# Nanobody substitutions against a bacterial DUF2188 domain-containing protein

Target, a bacterial DUF2188 domain-containing protein: MEIVEIHSRDFWFKIVEFLQQNWALINVDESHKATIYFISDTSKVFDKITYSSKDEARNALRRNGFRRFAEDKEAQKFIDPPRPPYKIGNHPNGPRSSSGKFWLS

Starting nanobody (the binder, numbered sequentially along the chain): QVQLVESGGGLVQPGGSLRLSCAASGFISKIAVEGWFRQDPGKEREFVAALNLFIGGTAYADSVKGRFTISRDNAKNTLYLQMNNPKPEDTAVYYCARRYFGKGSLKEEYFPYWGQGTQVTVSS

Predicted structure:
């Protein structure tokens, strides 16, 4: 099972459908491109999208309803971020949580 | 320890209405979902409805959509199930339950906290 190395711990999150958690972390490479890794509540990386900069990645997250976890005291009362290691996988709640097709670039 | 106590059960005529209550006492950190299940004798518990305390959303079993409404009074720490237009098939013992956010499934095995149940009988 392939491990995805992600160094950031500045989590973003969105609750989709009734209970499904989509988490995200941004990894910036040496050329300043920013990849958003989408992570399930069971630490599975189930999707990724790359943007030309960290600011563009953050704007895309906000545009798509993601919130920064460190800034959301209410969410901190109910959920916790997924813990490493992060491994390639599917979202544990089935296909409805992985539709990706609603993403606004 | 938490206690969940259902009330409001009884006999109701088809097409009438009944409201069940579930009062909760005690402290549980990070409870995120409250719900109702029901059970006929000798059968497994069946999901009826749930409310997500974090996002405020609701979920219903297909068999009760449009007829039952789940709601909550935060000040009283009480969950309700409004049962409109009940049918004989809705006859069962109704249980309230609570759980952590956890997995995105509403199966009974993911609910660690249960009430004792209240009987609802829909007359023929």
């Amino acid at each position: 099972m392939e491990i995805v190395e992600i160094h950031s711990r500045d989590f973003w999150f969105k609750i989709v459908e009734f209970l499904q958690q989509n988490w995200a972390l941004i990894n910036v490479d040496e050329s300043h491109k920013a990849t958003i890794y989408f992570i399930s509540d069971t630490s599975k990386v189930f999707d990724k999208i790359t943007y030309s900069s960290k600011d563009e990645a953050r704007n895309a997250l906000r545009r798509n309803g993601f919130r920064r976890f460190a800034e959301d005291k209410e969410a901190q009362k109910f959920i916790d971020p997924p813990r490493p290691p992060y491994k390639i996988g599917n979202h544990p709640n089935g296909p409805r949580s992985s539709s990706g097709k609603f993403w606004l670039s | 320890q938490v206690q969940l106590v259902e009330s409001g059960g009884g006999l109701v005529q088809p097409g009438g209405s009944l409201r069940l209550s579930c009062a909760a006492s005690g402290f549980i950190s990070k409870i995120a979902v409250e719900g109702w299940f029901r059970q006929d004798p000798g059968k497994e518990r069946e999901f009826v409805a749930a409310l997500n305390l974090f996002i405020g959303g609701t979920a219903y079993a297909d068999s009760v959509k449009g007829r039952f409404t789940i709601s909550r009074d935060n000040a009283k720490n009480t969950l309700y199930l409004q049962m409109n237009n009940p049918k004989p098939e809705d006859t069962a013992v109704y249980y309230c339950a609570r759980r952590y956010f956890g997995k995105g499934s509403l199966k009974e095995e993911y609910f660690p906290y249960w009430g004792q149940g209240t009987q609802v009988t829909v007359s023929s």

All structures and binding outcomes here come from computation, with no experimental measurement behind them.

## 1. Trial T58->A

Binder T58, in CDR2, only grazes target F18. Versus the incumbent, for now the starting design, T58->A is predicted to bind about equally well.

Alanine grazes the same ring, and binder F54 picks up target I79. The threonine hydroxyl and methyl seem to contribute little. The incumbent stays.

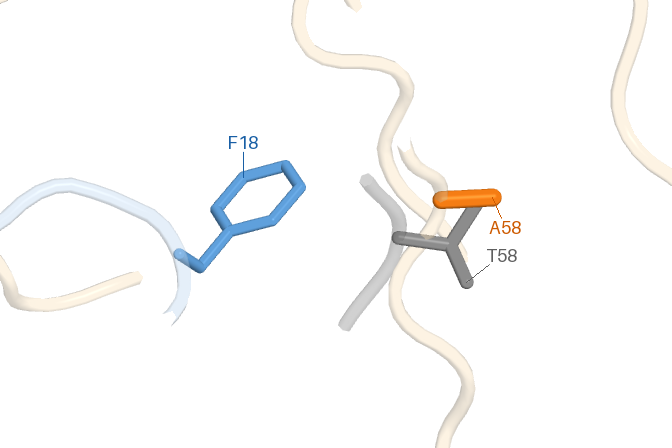
T58->A beside target F18, with the old side chain gray, the new one orange and target residues blue. Here and below, any dashes link polar atoms that lie close in one sampled model; a bond that most other predictions lack is treated as absent in the text.

## 2. Trial A32->R

Binder A32, in CDR1, rests against F78 on a target helix. Given A32->R, the variant is expected to fall short of the incumbent in binding.

No reliable pose emerges, and the substitution is dropped. A long, charged side chain probably fits poorly where a methyl group meets an aromatic ring.

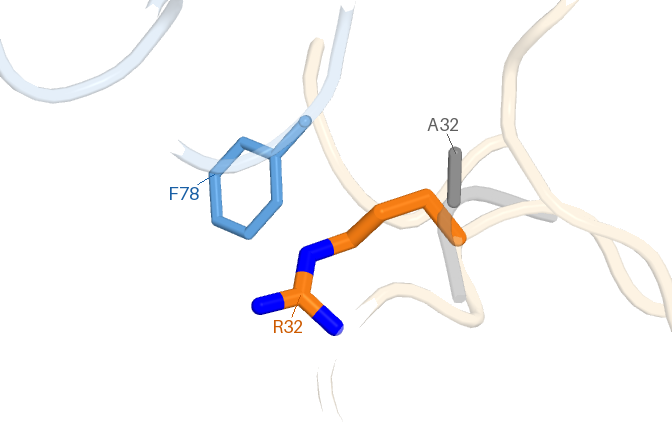
A32->R next to target F78.

## 3. Trial F101->P

Binder F101, in CDR3, lies against target I15, L19, Q21 and I79. Predicted binding strength for F101->P is far lower than for the incumbent.

The variant cannot be placed with confidence and is discarded. Proline likely lacks the reach to span these residues, and its rigid backbone may distort CDR3.

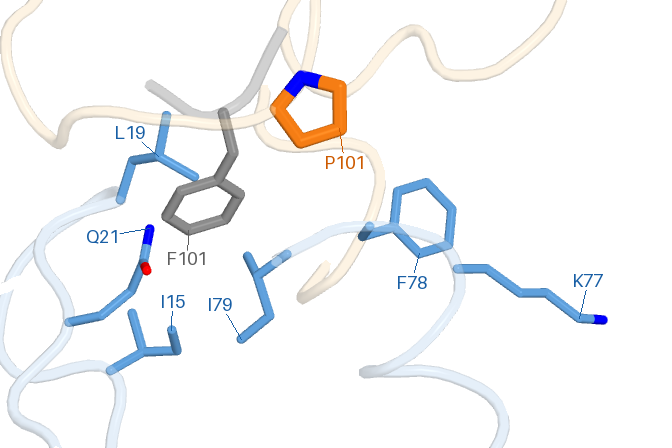
F101->P among target I15, L19, Q21, K77, F78 and I79.

## 4. Trial N52->L

Binder N52, in CDR2, touches target F18 and hydrogen-bonds to its backbone. In this model, N52->L appears to leave the binder worse at binding the target.

Its pose is uncertain. Leucine is close to asparagine in size but has no side-chain hydrogen-bonding group, so the loss of that bond is a plausible cause. N52 is retained.

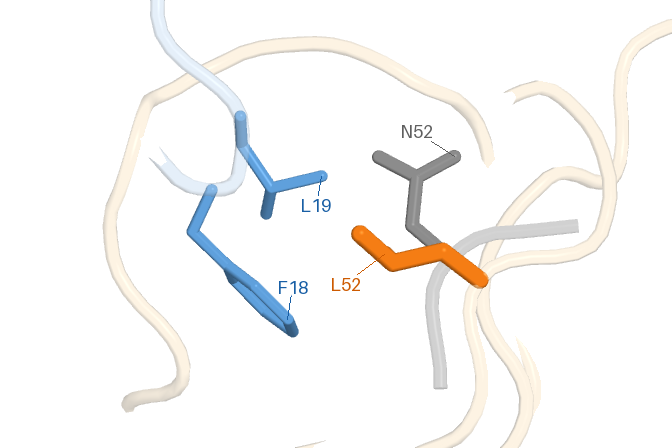
N52->L near target F18 and L19.

## 5. Trial V33->M

Binder V33, in CDR1, packs against the target loop residues F18 and L19. Taken alone, V33->M may well bind about as tightly as the incumbent, going by the prediction.

Methionine keeps both partners, while binder K30 gains target F78 and binder F54 gains target I79. A longer, flexible hydrophobic chain apparently fits without adding much, and the incumbent stands.

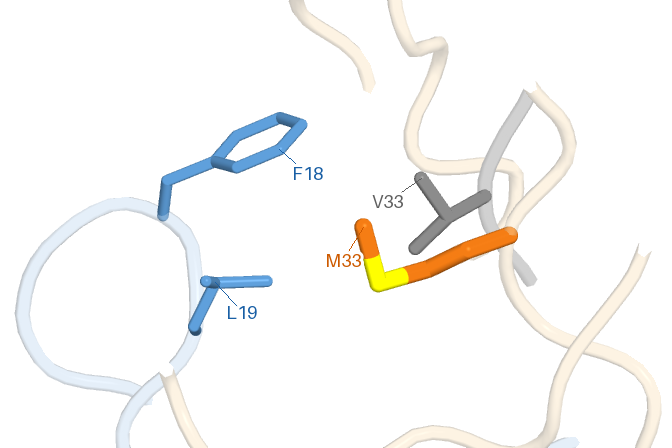
V33->M with target F18 and L19.

## 6. Trial K30->T

Binder K30, in CDR1, forms a salt bridge with target D80. K30->T is predicted to be highly unfavorable for binding.

The model finds no dependable pose. Threonine is short and uncharged, which suggests that the interface relies on lysine's reach and its pairing with the aspartate. K30 stays.

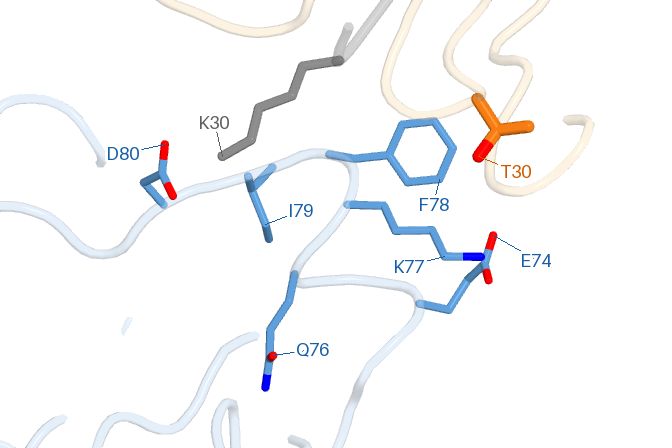
K30->T, with the variant laid onto the earlier design's pose, near target E74, Q76, K77, F78, I79 and D80.

## 7. Trial L51->M

Binder L51, in CDR2, makes only glancing contact with target F18. Versus the incumbent, L51->M binds about equally well in the prediction.

Methionine is just as peripheral, though binder K30 gains contact with target F78. Exchanging similar hydrophobic residues probably matters little this far from the main contacts. The incumbent is unchanged.

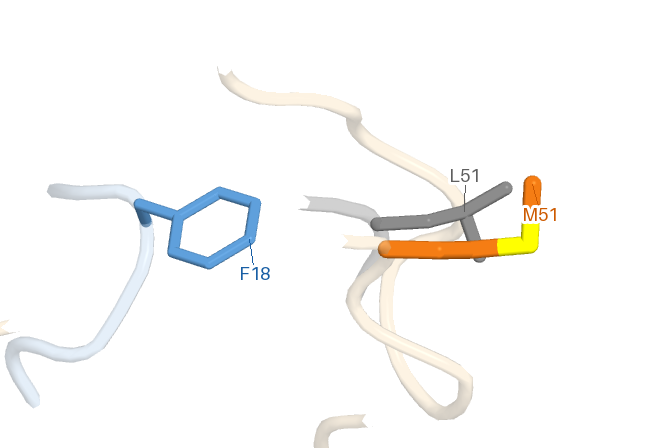
L51->M beside target F18.

## 8. Trial F101->H

Binder F101 meets the hydrophobic I15, L19 and I79 of the target, along with the polar Q21. Given F101->H, the variant is expected to surpass the incumbent in binding by a wide margin.

Histidine keeps that packing and adds hydrogen bonds to target Q21 and the backbone of target F18 and L19. Elsewhere, binder K30 gains target F78, binder R99 gains target L19, and binder F54 trades target E74 for I79. Imidazole likely suits this partly polar site because it packs as a flat ring while its nitrogens satisfy groups that phenylalanine cannot. This variant becomes the incumbent.

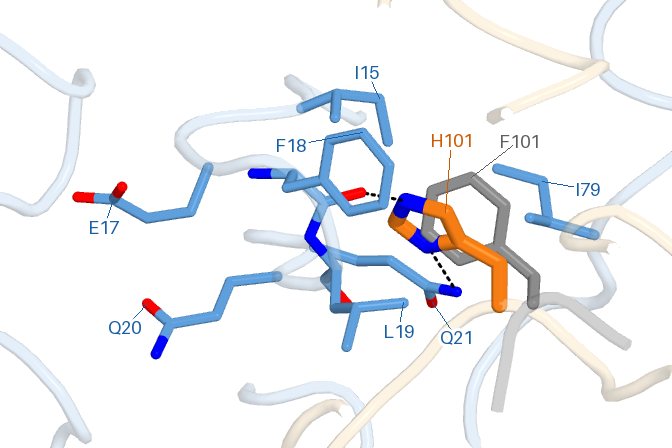
F101->H among target I15, E17, F18, L19, Q20, Q21 and I79.

## 9. Trial L53->F

Binder L53, in CDR2, leans on target F78. Computed binding strength for L53->F is lower than for the incumbent.

Phenylalanine touches the same residue, so the contacts do not explain the decline. A rigid ring may fit less comfortably than leucine, which is retained.

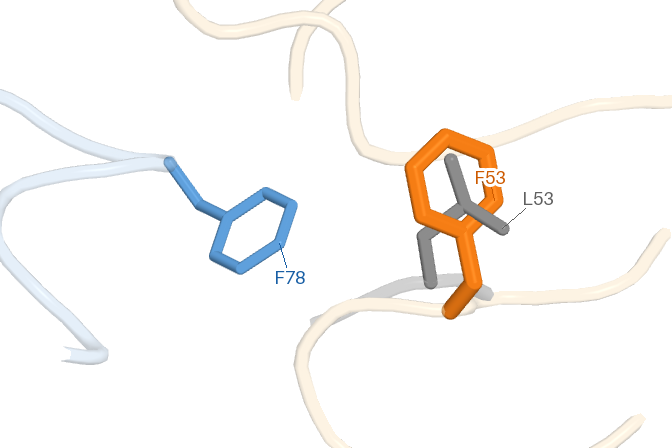
L53->F against target F78.

## 10. Trial I31->V

Binder I31, in CDR1, just brushes target F78. In this model, I31->V appears to leave the binder much worse at binding the target.

Valine also brushes that ring, but binder K30, R99 and H101 lose their packing with target F78, L19 and I15, respectively. Binder F54 gains target E74, and the backbone of binder G104 bonds to target D41. The missing methylene may help hold the binding loops in shape, an indirect role that would explain such scattered changes. I31 stays.

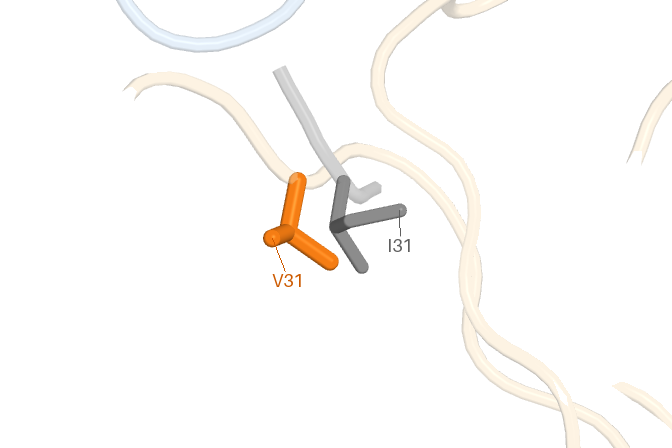
I31->V, with no target residue close enough to be drawn.

## 11. Trial N52->R

Binder N52 still sits against target F18 and bonds to its backbone. Taken alone, N52->R may well bind far less tightly than the incumbent, according to the model.

No trustworthy pose results, and the variant is set aside. Arginine can donate hydrogen bonds but is probably too long to make this one. Together with the leucine result, this suggests that the site needs a side chain both short and polar.

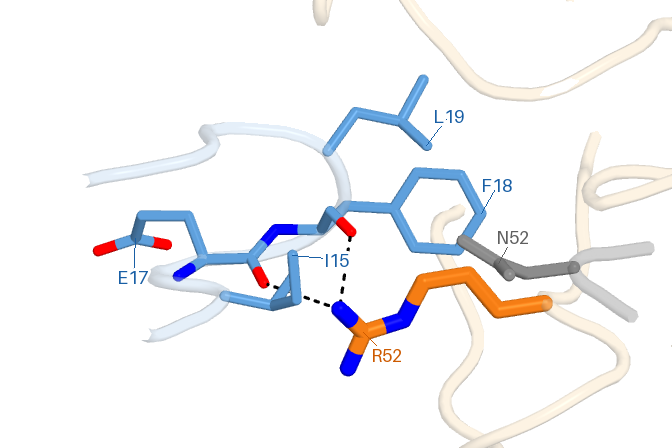
N52->R near target I15, E17, F18 and L19.

## 12. Trial F111->W

Binder F111, in CDR3, has no persistent contact with the target. F111->W is predicted to be favorable for binding.

Tryptophan makes no lasting target contact either, but binder G104 gains a backbone-to-backbone hydrogen bond with target L19. The larger ring may brace CDR3 from within the nanobody, though that is only an inference. The variant, carrying F101->H/F111->W, becomes the incumbent.

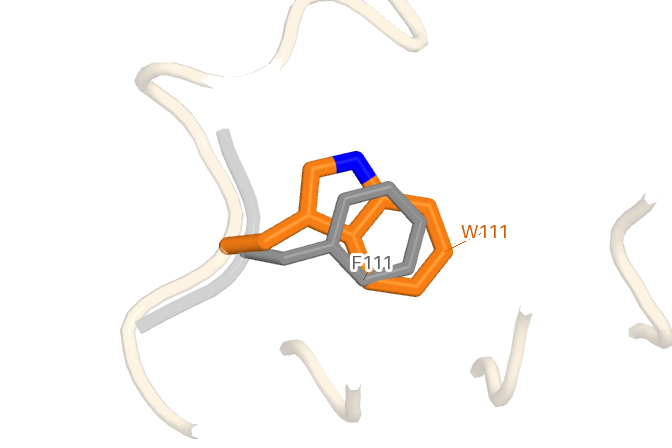
F111->W, with no target residue near enough to appear.

## 13. Trial A50->R

Binder A50, in CDR2, packs against target F18. Versus the incumbent, A50->R is predicted to bind far worse.

The complex has no well-defined pose. Several binder residues surround that target ring, probably leaving no room for a bulky, charged group. A50 is kept.

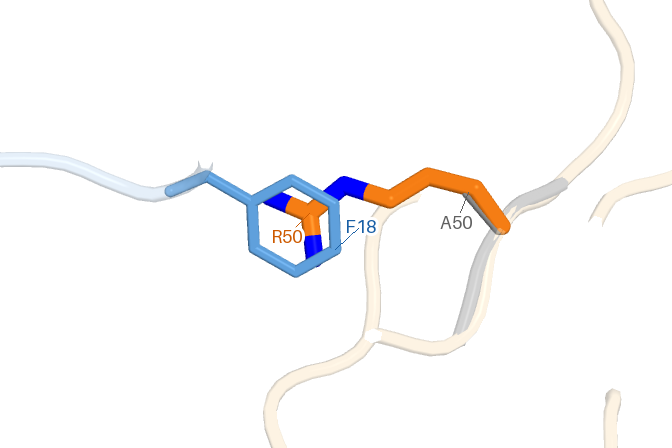
A50->R beside target F18, with the variant laid onto the earlier design's pose.

## 14. Trial H101->R

In the incumbent, binder H101 contacts target I15, L19, Q20, Q21 and I79, with hydrogen bonds to Q21 and the F18 backbone. Given H101->R, the variant is expected to fall far short of the incumbent in binding.

Arginine gives up all these contacts and forms a salt bridge with target D80. Binder K30 loses its packing with target F78 and its bond to the target I79 backbone. Binder F54 trades target I79 for E74, and binder V33 settles against target F18. The new charge pair evidently cannot replace a compact ring seated in its site, so H101 stays.

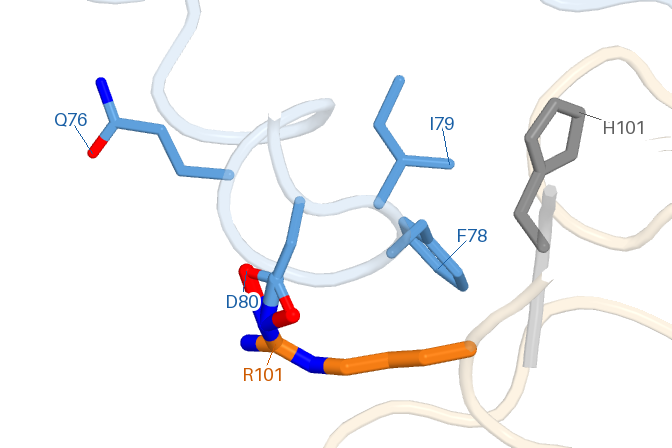
H101->R with target Q76, F78, I79 and D80, the old binder laid onto the new pose.

## 15. Trial H101->P

Binder H101 supplies both packing and hydrogen bonds around target L19 and Q21. Modelled binding strength for H101->P is far lower than for the incumbent.

As with the earlier proline here, the pose is unresolved. Proline offers neither a flat aromatic face nor a hydrogen-bond donor, which likely accounts for the drop. The substitution is discarded.

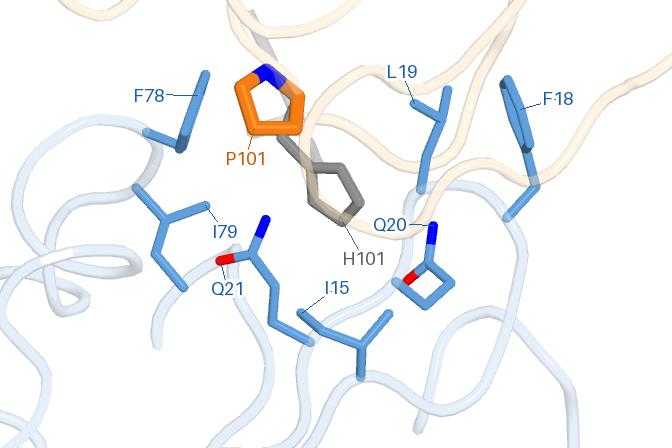
H101->P among target I15, F18, L19, Q20, Q21, F78 and I79.

## 16. Trial V33->A

In the incumbent, binder V33 only lightly touches target F18 and L19. In this model, V33->A appears to leave the binder much worse at binding the target.

Alanine packs against target L19, but binder A32, F54 and H101 lose target F78, I79 and I15, respectively. Binder F54 gains target F13 and E74. Since methionine was tolerated in the starting design, this position may need enough hydrophobic bulk to support its neighbors. V33 is retained.

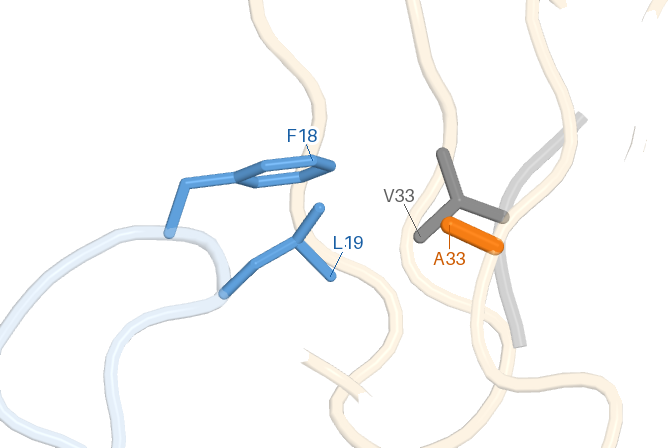
V33->A with target F18 and L19.

## What this target wants from a binder

The best design carries F101->H/F111->W. It has a confidently modelled interface and is predicted to bind far better than the starting nanobody.

Final sequence: QVQLVESGGGLVQPGGSLRLSCAASGFISKIAVEGWFRQDPGKEREFVAALNLFIGGTAYADSVKGRFTISRDNAKNTLYLQMNNPKPEDTAVYYCARRYHGKGSLKEEYWPYWGQGTQVTVSS

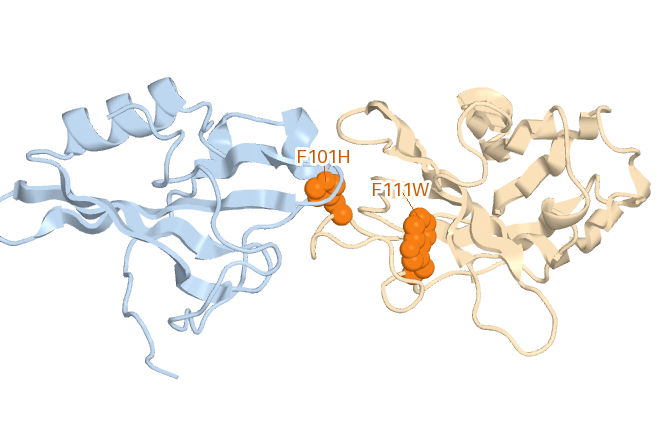
The whole final complex, with the target pale blue, the binder pale orange and the side chains that differ from the start as orange spheres.

The predictions favor covering two hydrophobic patches while satisfying the polar groups beside them. Target F18 and L19 are covered by binder A50, N52, I55, A59, R99 and L106, while the backbones of binder G102 and G104 bond to target L19. Target F78 is met by binder K30, A32, L53 and F54.

Between these patches, binder position 101 does best with histidine, a compact ring that both packs and hydrogen-bonds. Binder position 30 favors a long, positive side chain facing target D80, and position 52 a short, polar one facing the target F18 backbone. Small residues suit binder positions 32 and 50, and leucine is preferred to phenylalanine at 53. Binder I31, V33 and W111 seem to help indirectly, while positions 51 and 58 tolerate the mild substitutions tried.

The predictions argue against arginine at binder positions 32, 50, 52 and 101, proline at 101, leucine at 52, removing the lysine at 30, and trimming the side chains at 31 or 33.